The target is a DNA-binding protein from Myxococcota.

Target sequence: MNGELFGARVRLLREGRGLTQARLARMAGVASDTISRVESARFSPSLDTMIKIADGLKLPLEALLGEKFDQADELAALIRGLPERDRQLAATLVGAMYGTAVSSQPQG

Starting binder sequence: SREELERALGKVIAEETDDPDFKMKVLKIFVGYLAAEDKEMAIKHNAKKLTKEELRKAIKLFEKLAEASKKQGHPEMQKKLEETAELLKKALAQ

Structure prediction before any mutation:
């Protein structure tokens, strides 16, 4: 994984959740300047640091290391971080936008 | 029920757009709002991905979805959709 790609994904997800770098650092259990340095690609984070950052974002590390990270991946990551009540609201709008695989059944 | 709300919202969406890219942008805006600690920061981030015309259309859609949620008796969904629309209006004005 290119450190530049990992840092860019961290920044995208952090900003999408309205988190400061300091807040994400606290959530991940890393030093306060670690997120800034990772996002700027100033150093290659250790595996342990990457695991901590992924945990802070409530993602499996594999999601941040994959070959692609498109809009659907970003959406899924945001949904995983939601409390259950808000997840239900998100699922309702997803269903309204696309329907489920069972939407081919007649609607009453 | 959630299924009834889904169907009502789906009708509103179908009347306003059939563009899958626009639908994804609208979804990310709402989910980003829900996920956000700083909701204005999150809305501003996601709003950058839309043109001004798309933003106006998204605002209109969120307002119509909020009205449909009110009619279906879902005040929490109504409130979240209204708040999302209001924050988008602030982002457009900037």
């Amino acid at each position: 994984m290119n450190g530049e790609l990992f840092g860019a994904r961290v920044r995208l997800l952090r900003e999408g959740r309205g988190l400061t770098q300091a807040r994400l650092a606290r959530m991940a259990g890393v030093a306060s300047d670690t997120i800034s340095r990772v996002e700027s690609a100033r150093f290659s984070p250790s595996l342990d640091t990457m695991i901590k950052i992924a945990d802070g974002l409530k993602l499996p590390l594999e999601a941040l290391l994959g070959e692609k990270f498109d809009q659907a991946d970003e959406l899924a990551a945001l949904i995983r971080g939601l409390p259950e009540r808000d997840r239900q609201l998100a699922a309702t709008l997803v269903g309204a936008m696309y329907g489920t695989a069972v939407s081919s059944q007649p609607q009453g | 029920s959630r299924e009834e709300l889904e169907r009502a919202l789906g009708k509103v969406i179908a009347e306003e757009t059939d563009d899958p890219d626009f639908k994804m942008k609208v979804l990310k805006i709402f989910v980003g709002y829900l996920a956000a600690e700083d909701k204005e920061m999150a809305i501003k981030h996601n709003a950058k991905k839309l043109t001004k015309e798309e933003l106006r259309k998204a605002i209109k859609l969120f307002e119509k979805l909020a009205e449909a949620s009110k009619k279906q008796g879902h005040p929490e969904m109504q409130k979240k959709l209204e708040e999302t629309a209001e924050l988008l209006k602030k982002a457009l004005a900037q």

Every structure and binding effect described here is predicted by computation rather than measured.

## Step 1: positions 6 and 31

With E to R at position 6 and V to A at position 31, predicted binding gets better. In the first helix, R6 lies against target G95 and A96, where the glutamate met T92 and G95. In the second, A31 keeps target L78 but gives up L75 and I79. Binder K80 also gains a salt bridge to target D86. Either substitution could be responsible, and both enter the parent sequence, the best design so far.

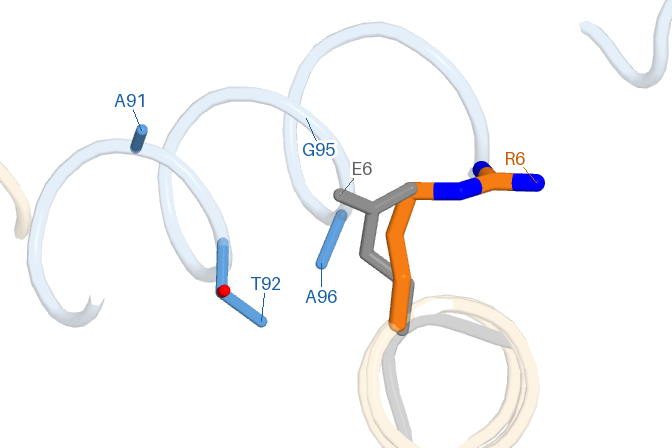
E to R at position 6 near target T92, G95 and A96, with the old side chain gray, the new one orange and target residues blue. Here and below, any dashes link polar atoms that lie close in one sampled model; the text follows the consensus of the predictions, so the two can differ.

## Step 2: position 28

In the variant with K to F at position 28, predicted recognition of the target is poorer. The lysine forms a hydrogen bond to target Q71 and a salt bridge to E74. The ring reaches target L78 but can make neither bond, and may be too bulky or rigid here. K28 stays.

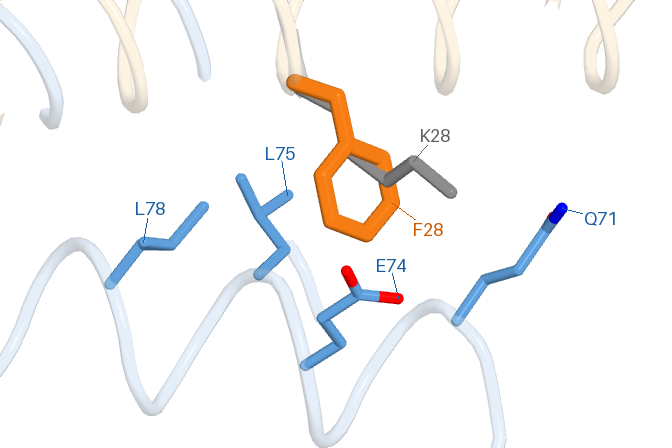
K to F at position 28 near target Q71, E74, L75 and L78.

## Step 3: position 46

Given N to Y at position 46, the binder is predicted to bind more readily. This third-helix residue keeps its hydrogen bond to the backbone of target G16 and now also rests against it. Glycine leaves the backbone exposed, so covering it with a ring plausibly helps. Y46 joins the parent sequence.

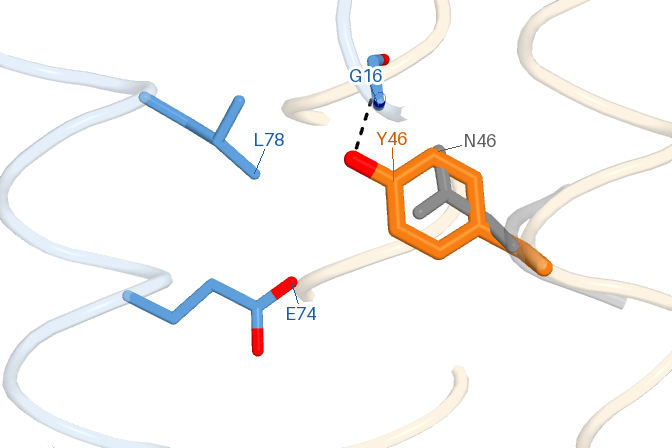
N to Y at position 46 near target G16, E74 and L78.

## Step 4: positions 7 and 27

Judged against the parent sequence, R to L at position 7 with L to G at position 27 gives a predicted hold neither firmer nor looser. Position 7 hardly reaches the target. L27 nestles among target L75, L93, V94, M97 and Y98, and glycine gives up nearly all of this. New contacts from binder M24, F30 and M77 may compensate. Neither substitution is kept.

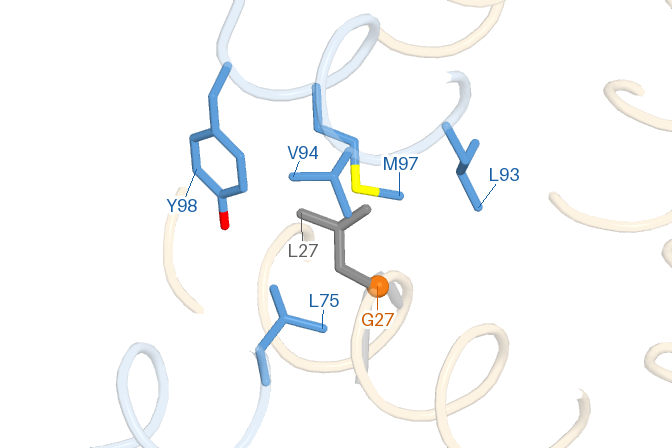
L to G at position 27 near target L75, L93, V94, M97 and Y98.

## Step 5: positions 10 and 31

For G to I at position 10 with A to F at position 31, predicted binding deteriorates. I10 meets target A96 and T100, while F31 extends beyond target L78 to L75, I79, A90 and V94. Added contact need not mean a better fit: either larger side chain may displace the binder, whose H45 loses touch with target G16. Both are discarded.

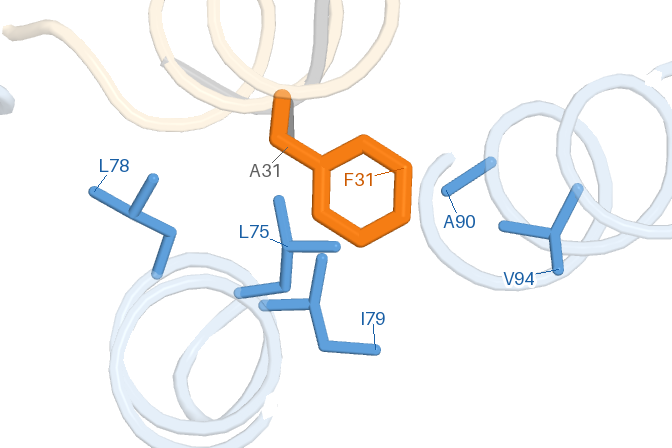
A to F at position 31 near target L75, L78, I79, A90 and V94.

## Step 6: positions 31 and 46

With A to P at position 31 and Y to K at position 46, the hold is predicted to loosen greatly. P31 trades target L78 for L75 and A90, and K46 abandons target G16 for a salt bridge with E74. Proline may distort the second helix, and losing the tyrosine may add to the damage. The parent sequence stands.

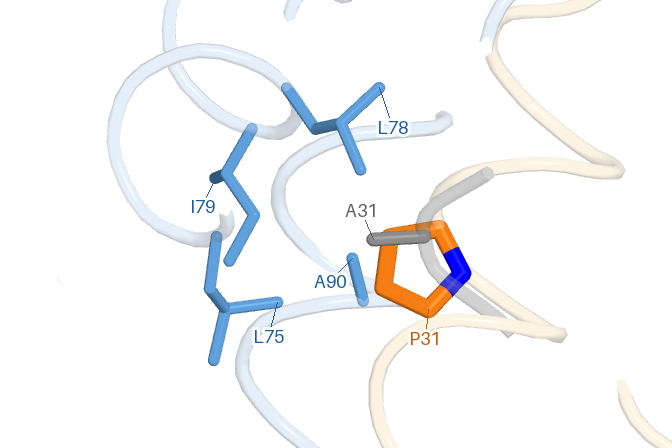
A to P at position 31 near target L75, L78, I79 and A90.

## Step 7: positions 28 and 37

When it comes to K to L at position 28 with E to D at position 37, predicted binding gets better. L28 stays against target Q71, E74 and L75 without the lysine's polar bonds, so their loss alone probably does not explain step 2. In the loop, the shorter D37 preserves the backbone hydrogen bond to target R17 and the salt bridge to target R23. Binder Y46 shifts its hydrogen bond from target G16 to E74. Both substitutions are carried forward and share the credit.

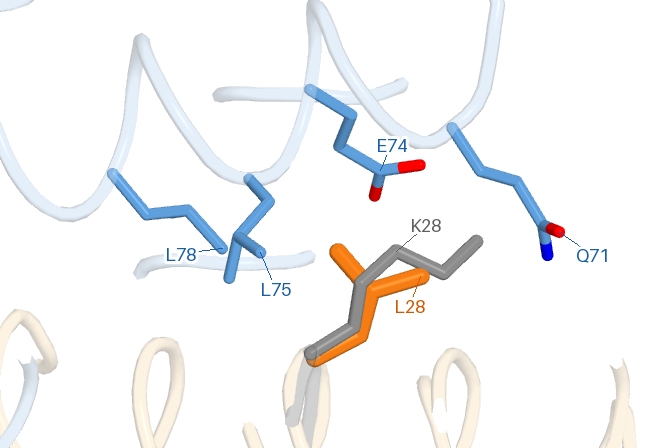
K to L at position 28 near target Q71, E74, L75 and L78.

## Step 8: position 41

In the variant with M to R at position 41, predicted recognition is intact. Methionine spans the target loop residues G18, L19 and T20, whereas arginine meets only G18. Binder D38 also loses its backbone hydrogen bond to target G18. The contacts do not explain the lack of effect. M41 remains.

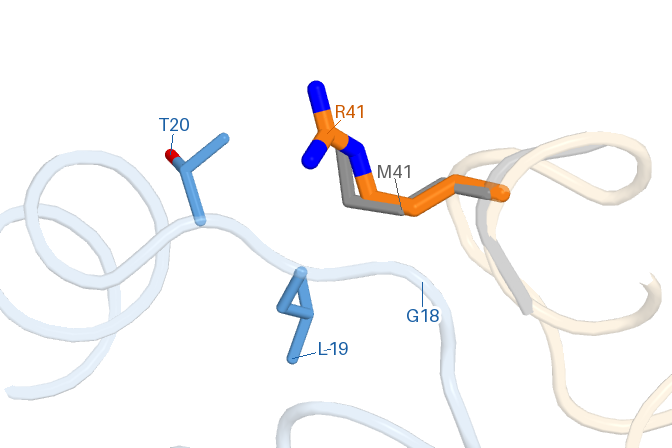
M to R at position 41 near target G18, L19 and T20.

## Step 9: positions 35 and 77

Carrying A to Q at position 35 and M to N at position 77, the binder is predicted to bind far less readily. Where alanine only grazes the target, Q35 presses against its R17, L78, G81 and L82. In the fifth helix, N77 keeps target L89 but loses T92. Crowding at 35, or a polar group beside the target's leucine, could be the cause. Neither is adopted.

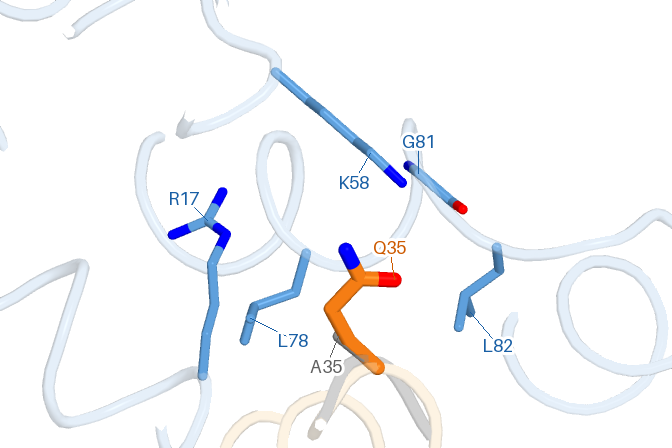
A to Q at position 35 near target R17, L78, G81 and L82.

## Step 10: positions 76 and 80

Against the parent sequence, E to A at position 76 with K to E at position 80 leaves the predicted hold about as firm. A76 removes a negative charge near target D86 but largely withdraws from R85 and L89. Position 80 swaps its salt bridge from target D86 to R85. Gains and losses may cancel, and the pair is set aside.

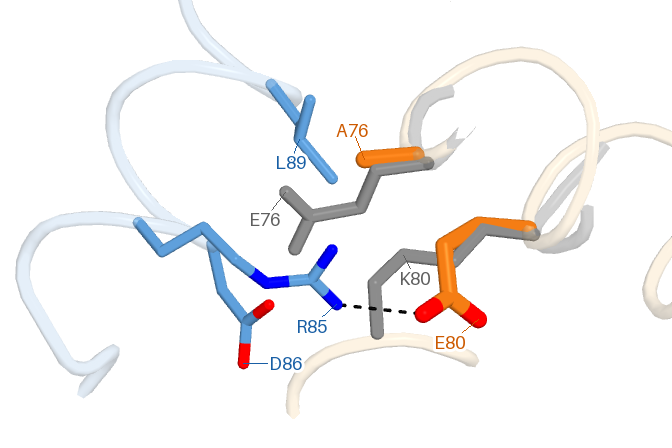
E to A at position 76 and K to E at position 80 near target R85, D86 and L89.

## Step 11: position 25

For K to Y at position 25, predicted binding persists essentially unchanged. Both side chains merely brush target Q71, so the ring probably has little surface to cover. K25 stays.

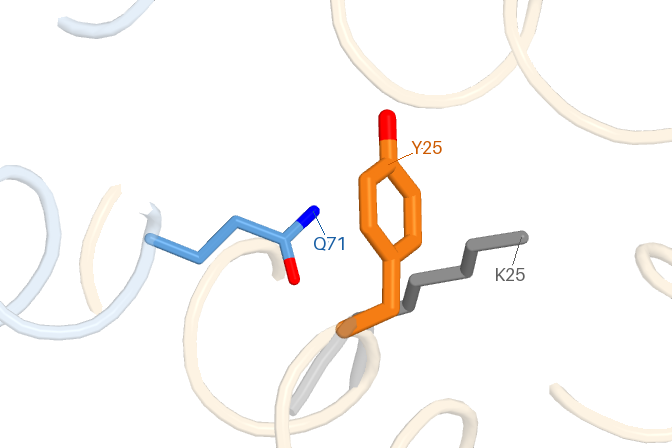
K to Y at position 25 near target Q71.

## Step 12: positions 13 and 35

With I to P at position 13 and A to S at position 35, the hold is expected to loosen greatly. The variant cannot be placed reliably on the target, so its contacts are unknown. In the parent sequence, I13 covers target A96 and M97. Proline may remove that cover and disturb the first helix, though the serine cannot be cleared. Both are dropped.

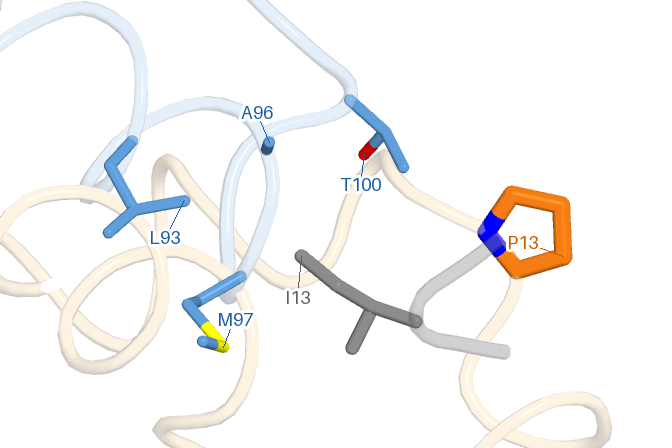
I to P at position 13, laid onto the earlier design's pose, near target L93, A96, M97 and T100.

## Step 13: positions 77 and 80

As for M to F at position 77 with K to A at position 80, predicted binding stays about where it was. F77 covers target L89 and T92 as methionine does, suggesting that either hydrophobic side chain serves. A80 loses the salt bridge to target D86, which thus looks dispensable. The parent sequence is retained.

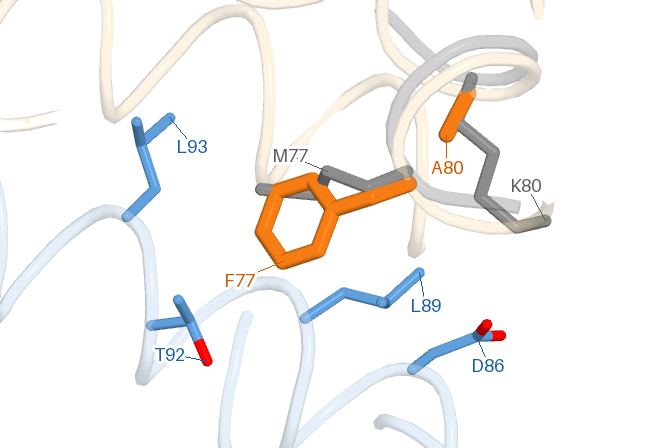
M to F at position 77 and K to A at position 80 near target D86, L89 and T92.

## Step 14: positions 3 and 6

In the variant with E to I at position 3 and R to V at position 6, predicted recognition is intact. Position 3 has no lasting target contact either way. V6 keeps target G95 and exchanges A96 and V102 for T92, so a positive charge seems unnecessary here. Neither substitution is kept.

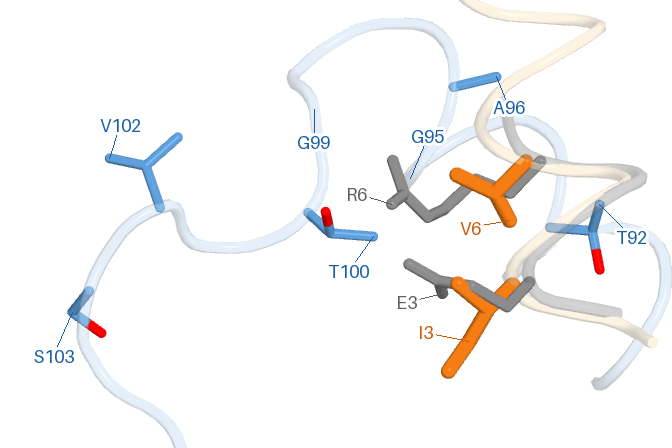
R to V at position 6 and E to I at position 3 near target T92, G95, A96 and V102.

## Step 15: position 30

Given F to M at position 30, the binder is predicted to bind much as before. Methionine loses target L89 but still meets L93, which may be enough at this hydrophobic site. F30 remains.

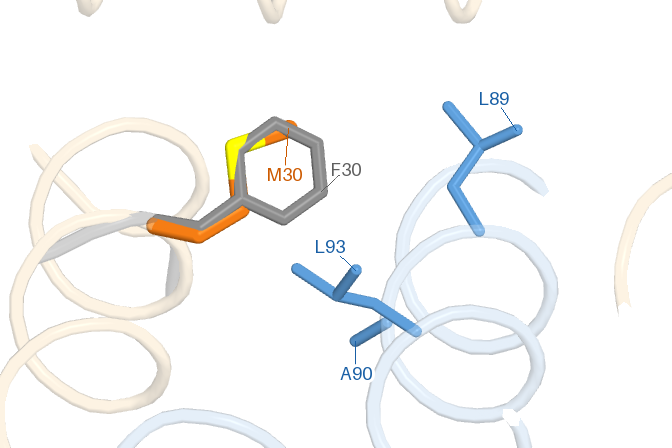
F to M at position 30 near target L89, A90 and L93.

## Step 16: positions 7 and 27

Judged against the parent sequence, R to Q at position 7 with L to A at position 27 makes the predicted hold neither firmer nor looser. Q7 stays clear of the target. A27 retains only target L75 and M97, while binder F30 gains target A90. As in step 4, the leucine appears to matter less than its contacts suggest. The pair is not adopted.

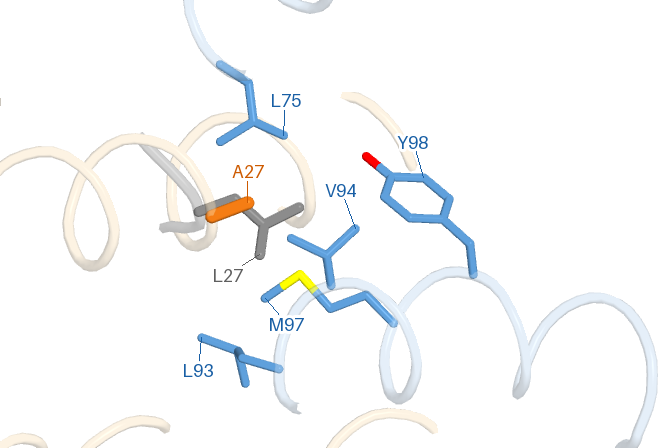
L to A at position 27 near target L75, L93, V94, M97 and Y98.

## Step 17: positions 23 and 35

For K to N at position 23 with A to K at position 35, predicted binding deteriorates. N23 loses the hydrogen bond to the backbone of target M97 and the contact with Y98. K35 bonds to the backbone of target R80 but brings a positive charge close to target R17. The lost bond or the repulsion could be responsible. Both are discarded.

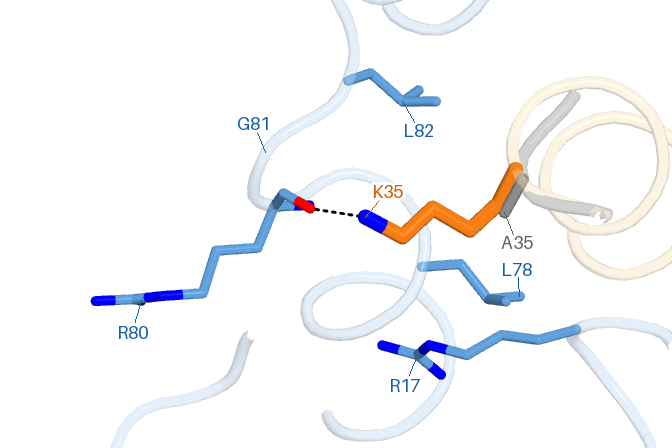
A to K at position 35 near target R17, L78, R80 and L82.

## Step 18: positions 6 and 30

With R to M at position 6 and F to M at position 30, the hold is expected to stay about the same. M6 lies along target T92, G95 and A96, and M30 again keeps L93. The carbon chain at position 6 may matter more than its tip. The parent sequence stands.

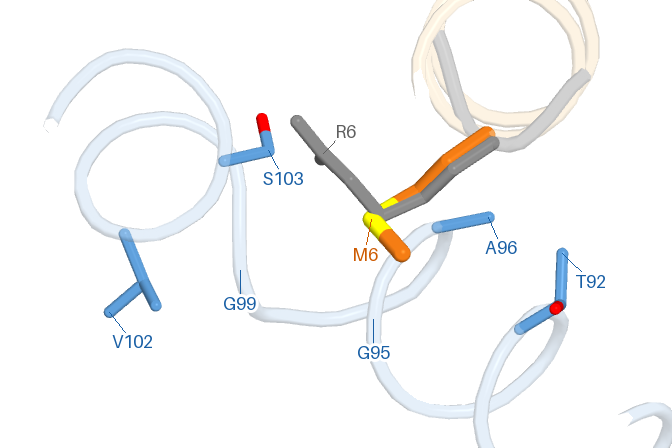
R to M at position 6 near target T92, G95, A96 and V102.

## Step 19: positions 5 and 38

When it comes to L to N at position 5 with D to Q at position 38, predicted binding gets much worse, and no reliable bound arrangement emerges. In the parent sequence, L5 touches target T92, and D38 bonds backbone to backbone with target G18. Asparagine may weaken hydrophobic packing, or glutamine may reshape the loop, since aspartate often stabilizes the start of a helix. Neither is kept.

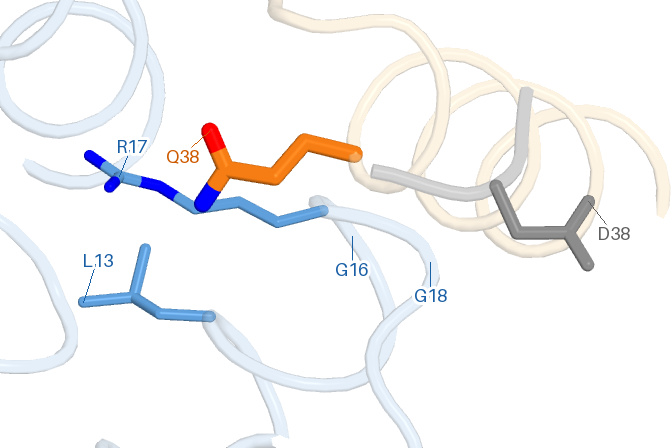
D to Q at position 38, laid onto the earlier design's pose, near target G16, R17 and G18.

## The final design

The best design comes from step 7 and carries R6, L28, A31, D37 and Y46. It is predicted to bind far better than the starting binder, with a confidently modelled interface.

Final sequence: SREELRRALGKVIAEETDDPDFKMKVLLIFAGYLAADDKEMAIKHYAKKLTKEELRKAIKLFEKLAEASKKQGHPEMQKKLEETAELLKKALAQ

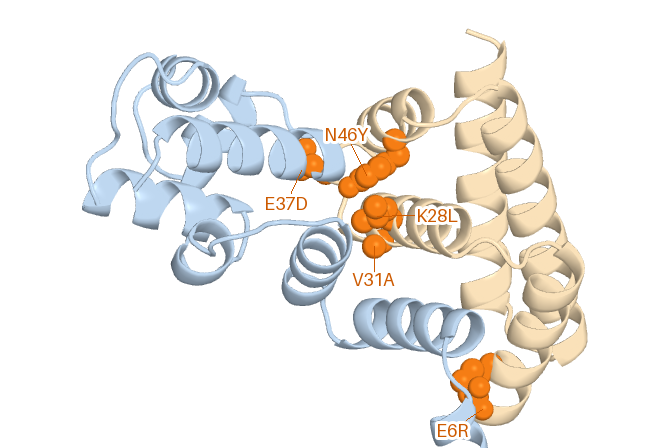
The final complex, with the target pale blue, the binder pale orange and side chains that differ from the start as orange spheres.

## What this target wants

The predictions favor a largely hydrophobic second helix, with binder positions 24, 27, 28, 30, 31 and 34 facing target residues between Q71 and Y98. Fit seems to count more than bulk: leucine is preferred to phenylalanine at 28, alanine suits 31, and 27 and 30 tolerate smaller residues. On the flanks, the favored design keeps hydrophobic side chains at 5, 13 and 77, and K23 bonded to the backbone of target M97.

Around target G16 to R23, the predictions favor an acidic residue at binder position 37, aspartate at 38 and tyrosine at 46, the only improvement traced to a single substitution. Positions 3, 6, 7, 25, 41, 76 and 80 appear tolerant.

They disfavor proline at 13 or 31, phenylalanine at 28 or 31, asparagine at 5, 23 or 77, and replacing A35. Apart from phenylalanine at 28, these warnings come from paired substitutions and remain tentative.